Review of an antibody Fv designed against a Mesorhizobium DUF2283 domain-containing protein

The starting design was an antibody Fv that sat across the strands of its target, a DUF2283 domain-containing protein from Mesorhizobium. All structures and binding effects described here were computed rather than measured.

Target sequence: MRRTTKALPFVPTEIHVSTFEDEKGLLGILSIQTTEGILDLALDLTTADAVANAVKEIRSKLAPER

Starting design: VH: QVQLVESGAEVKKPGSSVKVSCKASGGSLRGYVVSWVRQAPGQGPEWMGGILPIYGRSKYAPKFQGRVTITADDFAGTVYMELSSLRSEDTAMYYCAKPEEGTSIYIMDVWGKGTTVTVSS VL: QSVLTQPPSVSAAPGQKVTISCSGSSSNIGRILVSWYQQLPGTAPKLLIYDNNKRASGIPDRFSGSKSGTSATLGITGLQTGDEADYYCGTVDISQNALPVFGGGTKLTVL

Numbering is sequential along each chain. H: and L: mark the binder's heavy and light chains, and unprefixed residues belong to the target.

H:Val33, H:Arg57 and H:Lys59 gathered around Phe20. H:Arg57 also formed a salt bridge with Asp22, H:Ser58 paired backbones with Glu21, and H:Tyr55 lay against Leu27 and Ala42. CDR-H3 reached Ile29, Ile38 and Asp40, while the light chain met Glu14, His16, Ser18, Thr19, Gln33 and Ile38. Each step was made on the best design so far, called the reference, and compared with it.

The first step changed H: serine 58 to aspartate in CDR-H2, and binding was expected to fall sharply. The serine had shared a backbone hydrogen bond with Glu21, whereas the variant could not be placed reliably on the target. A negative charge so near Glu21 and Asp22 may have been repelled.

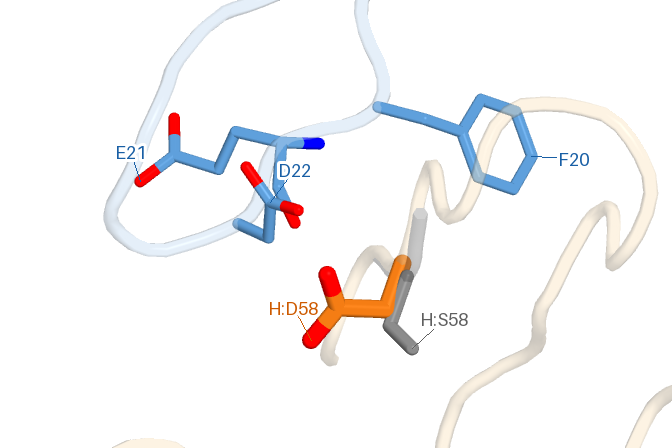
H: serine 58 to aspartate, overlaid on the earlier pose near Phe20, Glu21 and Asp22, with the old side chain gray, the new one orange and target residues blue. Only one of the repeated predictions is pictured each time, with dashes for its possible hydrogen bonds; only those that persist from model to model count as bonds in the text.

Changing H: glycine 31 to asparagine in CDR-H1 yielded a tighter predicted binder, which became the reference. Neither residue held a steady target contact, so the effect was presumably indirect. In CDR-H3, H:Gly102 gained backbone hydrogen bonds with Met1 and Arg2, and H:Ser104 bonded to Asp40, while H:Ile105 left Ile29.

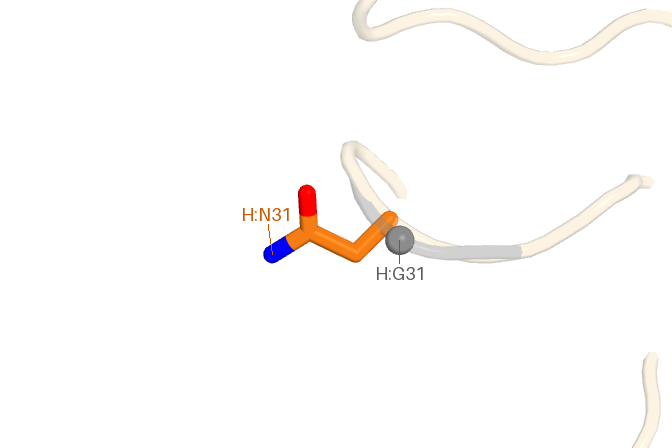
H: glycine 31 to asparagine, with no target residue close enough to draw.

The variant combining H: serine 58 to alanine, H: lysine 59 to methionine and H: glycine 102 to lysine was predicted to bind far less tightly. It had no dependable pose. The original residues had hydrogen-bonded to Glu21, Ser18 and the target's N-terminus, respectively. Methionine could not supply lysine's side-chain bond, but the changes could not be judged separately.

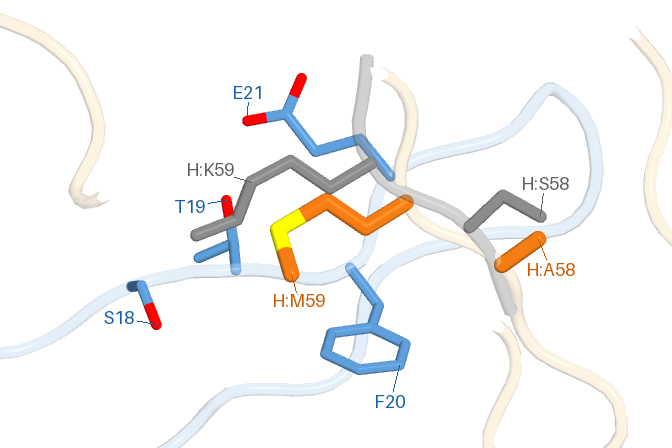
H: lysine 59 to methionine and H: serine 58 to alanine, with Ser18, Thr19, Phe20 and Glu21.

When L: asparagine 97 to proline was introduced in CDR-L3, modelled binding weakened. The asparagine had rested on Ser18 and hydrogen-bonded to both the side chain and backbone of Thr19. Proline, which cannot donate a hydrogen bond, kept no steady contact. New contacts from H:Tyr106 to Ser18 and H:Ile105 to Ile29 apparently did not compensate.

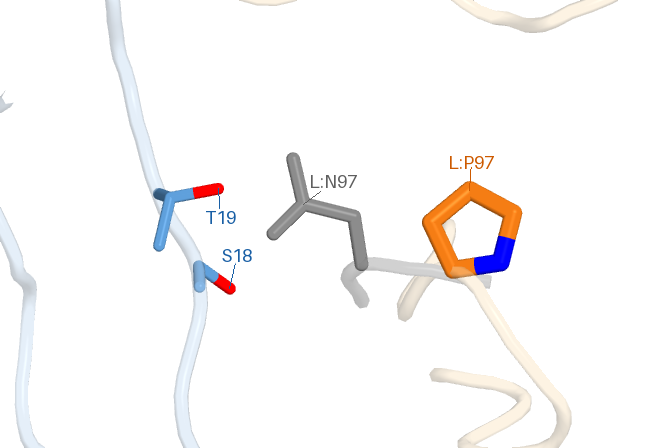
L: asparagine 97 to proline, with Ser18 and Thr19.

With H: arginine 57 to lysine, binding was expected to stay level, and the reference was unchanged. Lysine kept the Asp22 salt bridge and the packing along Phe20, Glu21, Asp22, Leu26 and Leu27, but lost the hydrogen bond to the Gly25 backbone. Either long, positive side chain seemed able to serve here.

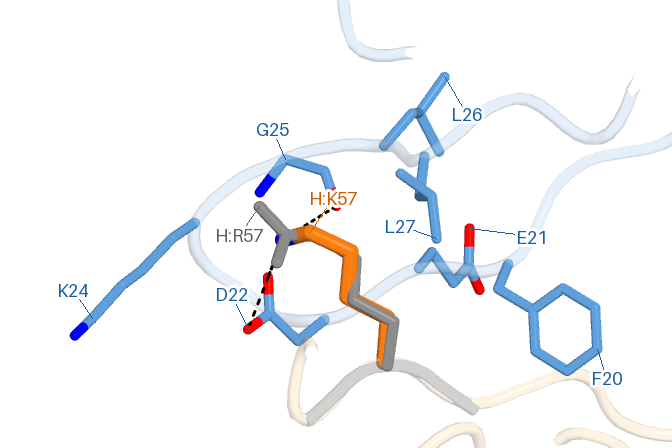
H: arginine 57 to lysine, with Phe20 to Asp22 and Lys24 to Leu27.

Applied together, H: arginine 57 to proline, L: isoleucine 32 to arginine and L: leucine 33 to glutamine gave a much looser predicted binder. No reliable placement emerged. Proline lacked the reach and charge to pair with Asp22, a plausible cause. However, the CDR-L1 changes also removed a leucine lying against Gln33 and Ile38 and added charge near His16.

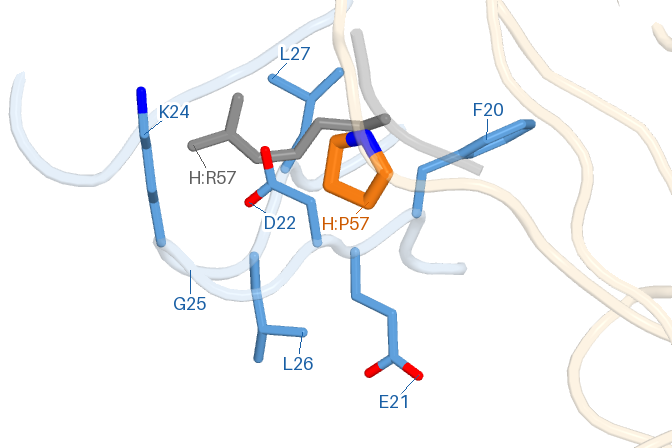
H: arginine 57 to proline, overlaid on the earlier pose, with Phe20 to Asp22 and Lys24 to Leu27.

The variant pairing H: leucine 52 to isoleucine with H: arginine 57 to lysine was predicted to bind more tightly, and both changes were carried forward. Leucine had only grazed Phe20 and Leu27, whereas isoleucine settled against Phe20. Lysine retained arginine's contacts, this time including Gly25, although the hydrogen bonds gained with H:Asn31 disappeared. Since lysine alone had been neutral, the gain probably came from isoleucine's fit to the aromatic ring, alone or in concert with lysine.

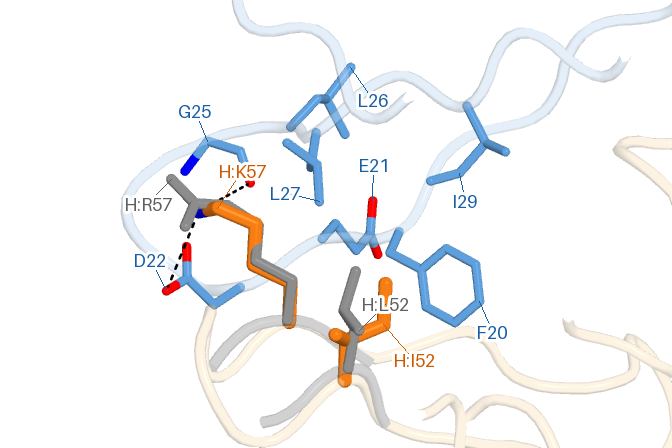
H: arginine 57 to lysine and H: leucine 52 to isoleucine, with Phe20 to Asp22, Gly25 to Leu27 and Ile29.

When H: lysine 57 to asparagine was introduced, predicted binding weakened greatly. Lysine had stretched across Phe20 and Leu27 and paired with Asp22, and without it the binder found no trustworthy pose. Short, neutral asparagine probably supplied neither the packing length nor the charge that lysine and arginine shared.

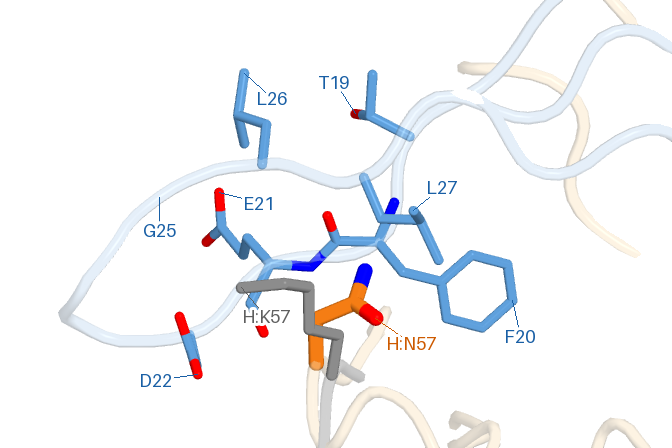
H: lysine 57 to asparagine, overlaid on the earlier pose, with Thr19 to Asp22 and Gly25 to Leu27.

Once H: glycine 50 to alanine, H: aspartate 109 to alanine and L: leucine 99 to valine were combined, binding was expected to increase, and this variant became the reference. H:Ala50 in CDR-H2 only brushed Phe20, as glycine had, and the CDR-H3 and CDR-L3 positions had no steady target contact before or after. H:Val33 lost its packing on Phe20, and L:Leu33 its packing on Ile38. The contacts did not explain the gain.

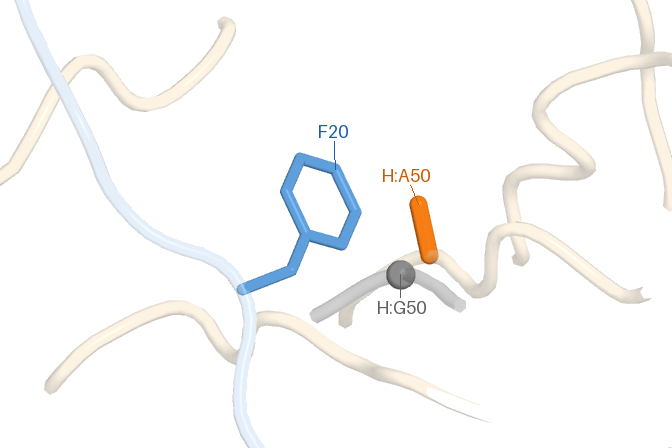
H: glycine 50 to alanine, with Phe20.

Changing H: lysine 59 to phenylalanine in CDR-H2 yielded a far looser predicted binder. Lysine had lain against Phe20 while hydrogen-bonding to Ser18, but the variant had no convincing pose. Phenylalanine, like the earlier methionine, lacked a polar tip, suggesting that hydrophobic contact alone was insufficient here.

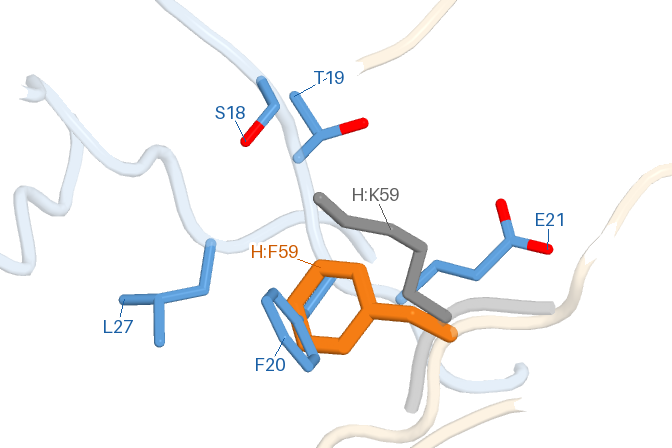
H: lysine 59 to phenylalanine, overlaid on the earlier pose, with Ser18 to Glu21 and Leu27.

Taken alone, H: isoleucine 105 to methionine in CDR-H3 was predicted to bind about as tightly as the reference, and was not kept. Methionine preserved the packing on Phe20 and Asp40 and reached Ile29, but the backbone hydrogen bond to Asp40 went, as did H:Tyr106's contact with Phe20. The gains and losses may have cancelled.

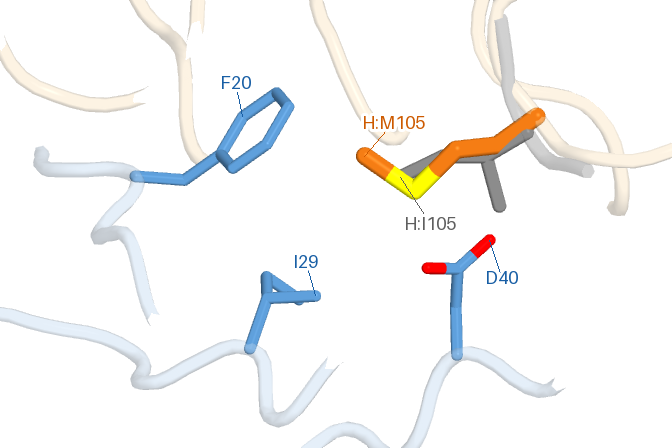
H: isoleucine 105 to methionine, with Phe20, Ile29 and Asp40.

When H: tyrosine 55 to glycine, H: lysine 57 to asparagine and H: isoleucine 105 to lysine were introduced, modelled binding dropped steeply. The binder could not be positioned with confidence. Glycine removed the ring covering Leu27 and Ala42, and the new lysine put a charge beside Phe20. Because H:Asn57 alone had already cost the pose, little could be learned about the other changes.

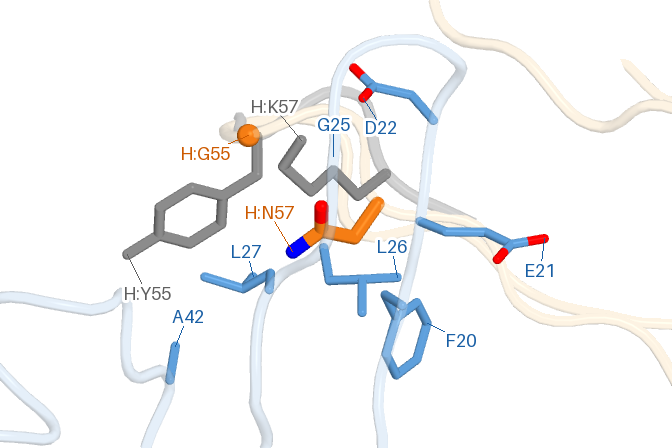
H: lysine 57 to asparagine and H: tyrosine 55 to glycine, overlaid on the earlier pose, with Phe20 to Asp22, Gly25 to Leu27 and Ala42.

With H: tyrosine 106 to tryptophan and L: alanine 98 to asparagine, binding was expected to decrease. Tryptophan in CDR-H3 met Phe20 as tyrosine had. In CDR-L3, alanine had skimmed His16 and Ser18, while asparagine contacted Val17 and Ser18 and bonded to the Val17 backbone. However, L:Asn97 lost Ser18 and the Thr19 backbone, and H:Lys59 switched its hydrogen bond from Ser18 to that backbone. The new contacts may have displaced more useful ones.

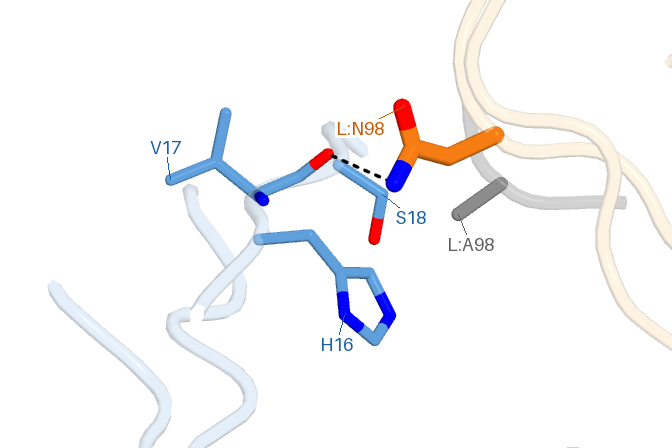
L: alanine 98 to asparagine, with His16, Val17 and Ser18.

Together, H: glycine 56 to valine, H: glutamate 100 to aspartate and L: arginine 31 to glutamate yielded a looser predicted binder. Valine remained at the fringe of Asp22, and H:Asp100, like the glutamate, had no steady target contact. In CDR-L1, the backbone bond to Gln33 survived, but the salt bridge with Glu14 gave way to neighbouring negative charges. That repulsion was the likeliest cause, though it was not tested alone.

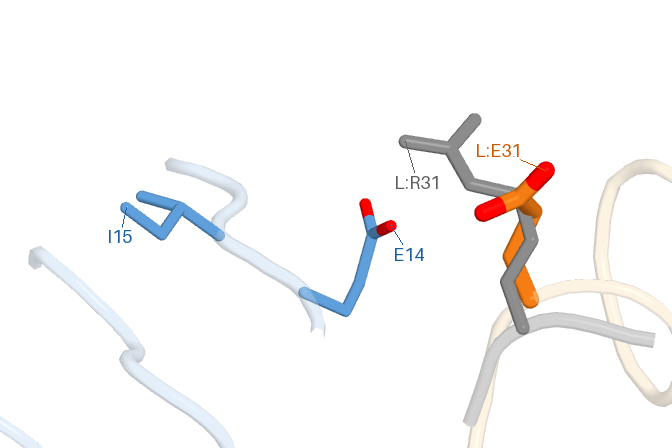
L: arginine 31 to glutamate, with Glu14 and Ile15.

The variant carrying H: lysine 57 to arginine, H: glutamate 100 to glycine and L: asparagine 97 to aspartate was predicted to bind far less tightly. Arginine kept the Asp22 salt bridge but not the Gly25 bond, aspartate kept asparagine's contacts, and H:Gly100 stayed off the target. H:Lys59 lost its bond to Ser18 while H:Tyr106 gained one. These small shifts did not account for so large a drop, particularly as arginine had served earlier.

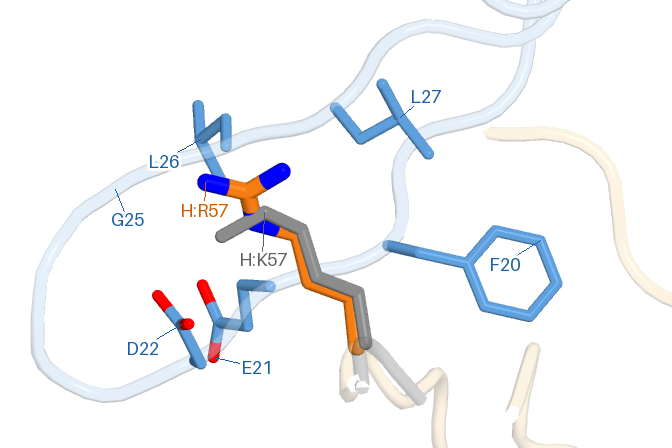
H: lysine 57 to arginine, with Phe20 to Asp22 and Gly25 to Leu27.

When H: serine 58 to glutamate, H: serine 104 to asparagine and H: isoleucine 105 to valine were introduced, computed binding weakened severely. No credible pose remained. The CDR-H3 changes enlarged the residue against Ile38 and shortened the one against Phe20 and Asp40. Glutamate, like aspartate before it, brought negative charge near Glu21, although its share of the loss was unknown.

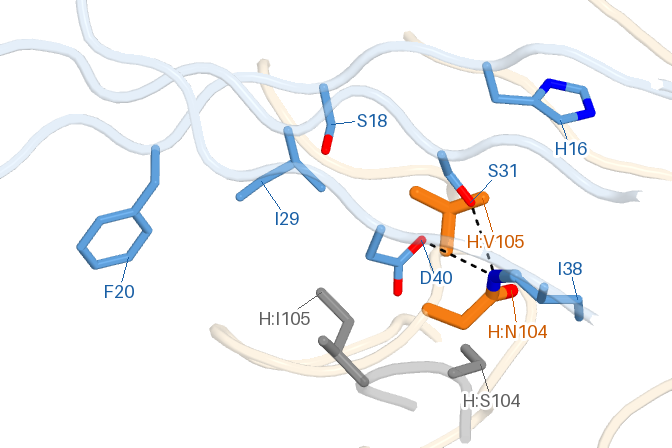
H: serine 104 to asparagine and H: isoleucine 105 to valine, with His16, Ser18, Phe20, Ile29, Ser31, Ile38 and Asp40.

Once H: glycine 102 to asparagine, L: tyrosine 50 to aspartate and L: aspartate 51 to asparagine were combined, binding was expected to stay level, so the reference stood. The backbone bond to Met1 faded to a light touch, the framework tyrosine's faint contact with Arg2 vanished, and L:Asn51 in CDR-L2 still only grazed Gly37. L:Lys54 let go of Glu36, while H:Tyr106 gained Ser18 and L:Ile32 gained His16. This edge of the interface appeared tolerant.

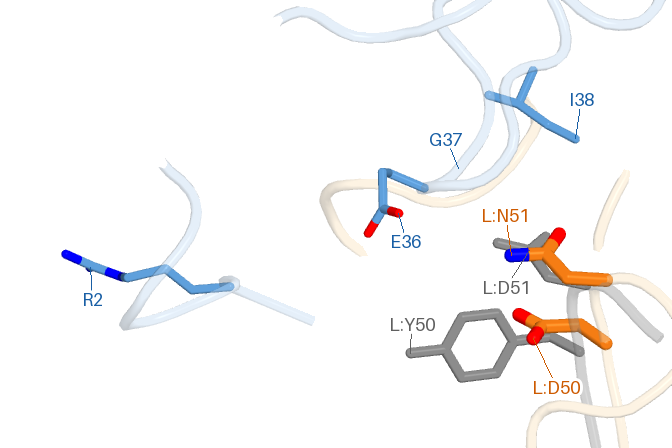
L: aspartate 51 to asparagine and L: tyrosine 50 to aspartate, with Arg2, Glu36, Gly37 and Ile38.

Applied together, H: isoleucine 51 to histidine, H: glycine 56 to isoleucine and H: glycine 102 to asparagine gave a much looser predicted binder. Its placement was uncertain. The two original CDR-H2 residues had made only glancing contact with Phe20 and Asp22. Since H:Asn102 had been tolerated in the previous combination, these changes were the likelier cause, perhaps through distortion of the loop.

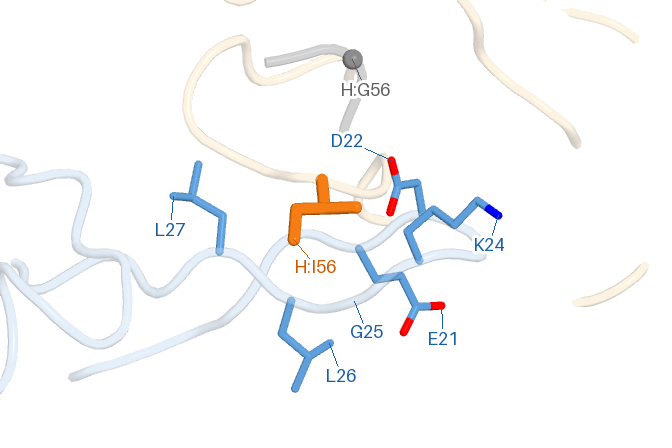
H: glycine 56 to isoleucine, overlaid on the earlier pose, with Glu21, Asp22 and Lys24 to Leu27.

The best design came from the ninth step and carried H:Asn31, H:Ala50, H:Ile52, H:Lys57, H:Ala109 and L:Val99. It was predicted to bind far better than the start, with moderate confidence in its interface.

Final design: VH: QVQLVESGAEVKKPGSSVKVSCKASGGSLRNYVVSWVRQAPGQGPEWMGAIIPIYGKSKYAPKFQGRVTITADDFAGTVYMELSSLRSEDTAMYYCAKPEEGTSIYIMAVWGKGTTVTVSS VL: QSVLTQPPSVSAAPGQKVTISCSGSSSNIGRILVSWYQQLPGTAPKLLIYDNNKRASGIPDRFSGSKSGTSATLGITGLQTGDEADYYCGTVDISQNAVPVFGGGTKLTVL

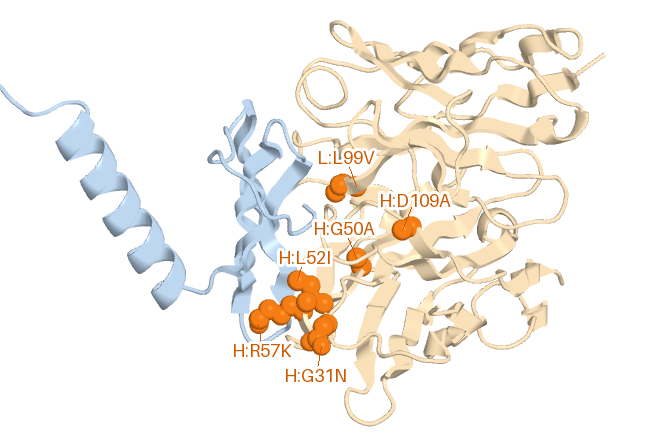
The whole final complex, with the target pale blue, the binder pale orange and side chains that differ from the start as orange spheres.

Overall, the predictions favored an interface centred on Phe20, with hydrophobic packing from H:Ile52, H:Ile105 and H:Tyr106, and with H:Tyr55 covering Leu27 and Ala42. They called for a long, positive side chain at H:57 to pair with Asp22, serine at H:58 beside Glu21, and lysine at H:59 to bridge Phe20 and Ser18. On the light chain, they favored the hydrogen bonds of L:Asn97 to Thr19 and, less directly, the positive charge of L:Arg31 facing Glu14.

They argued against acidic residues facing Glu14 or Glu21, a short neutral residue at H:57, phenylalanine at H:59 and proline at L:97. Added contacts did not reliably improve predicted binding. The gains came from modest changes beside Phe20 or away from the target that preserved the main CDR-H2 interactions.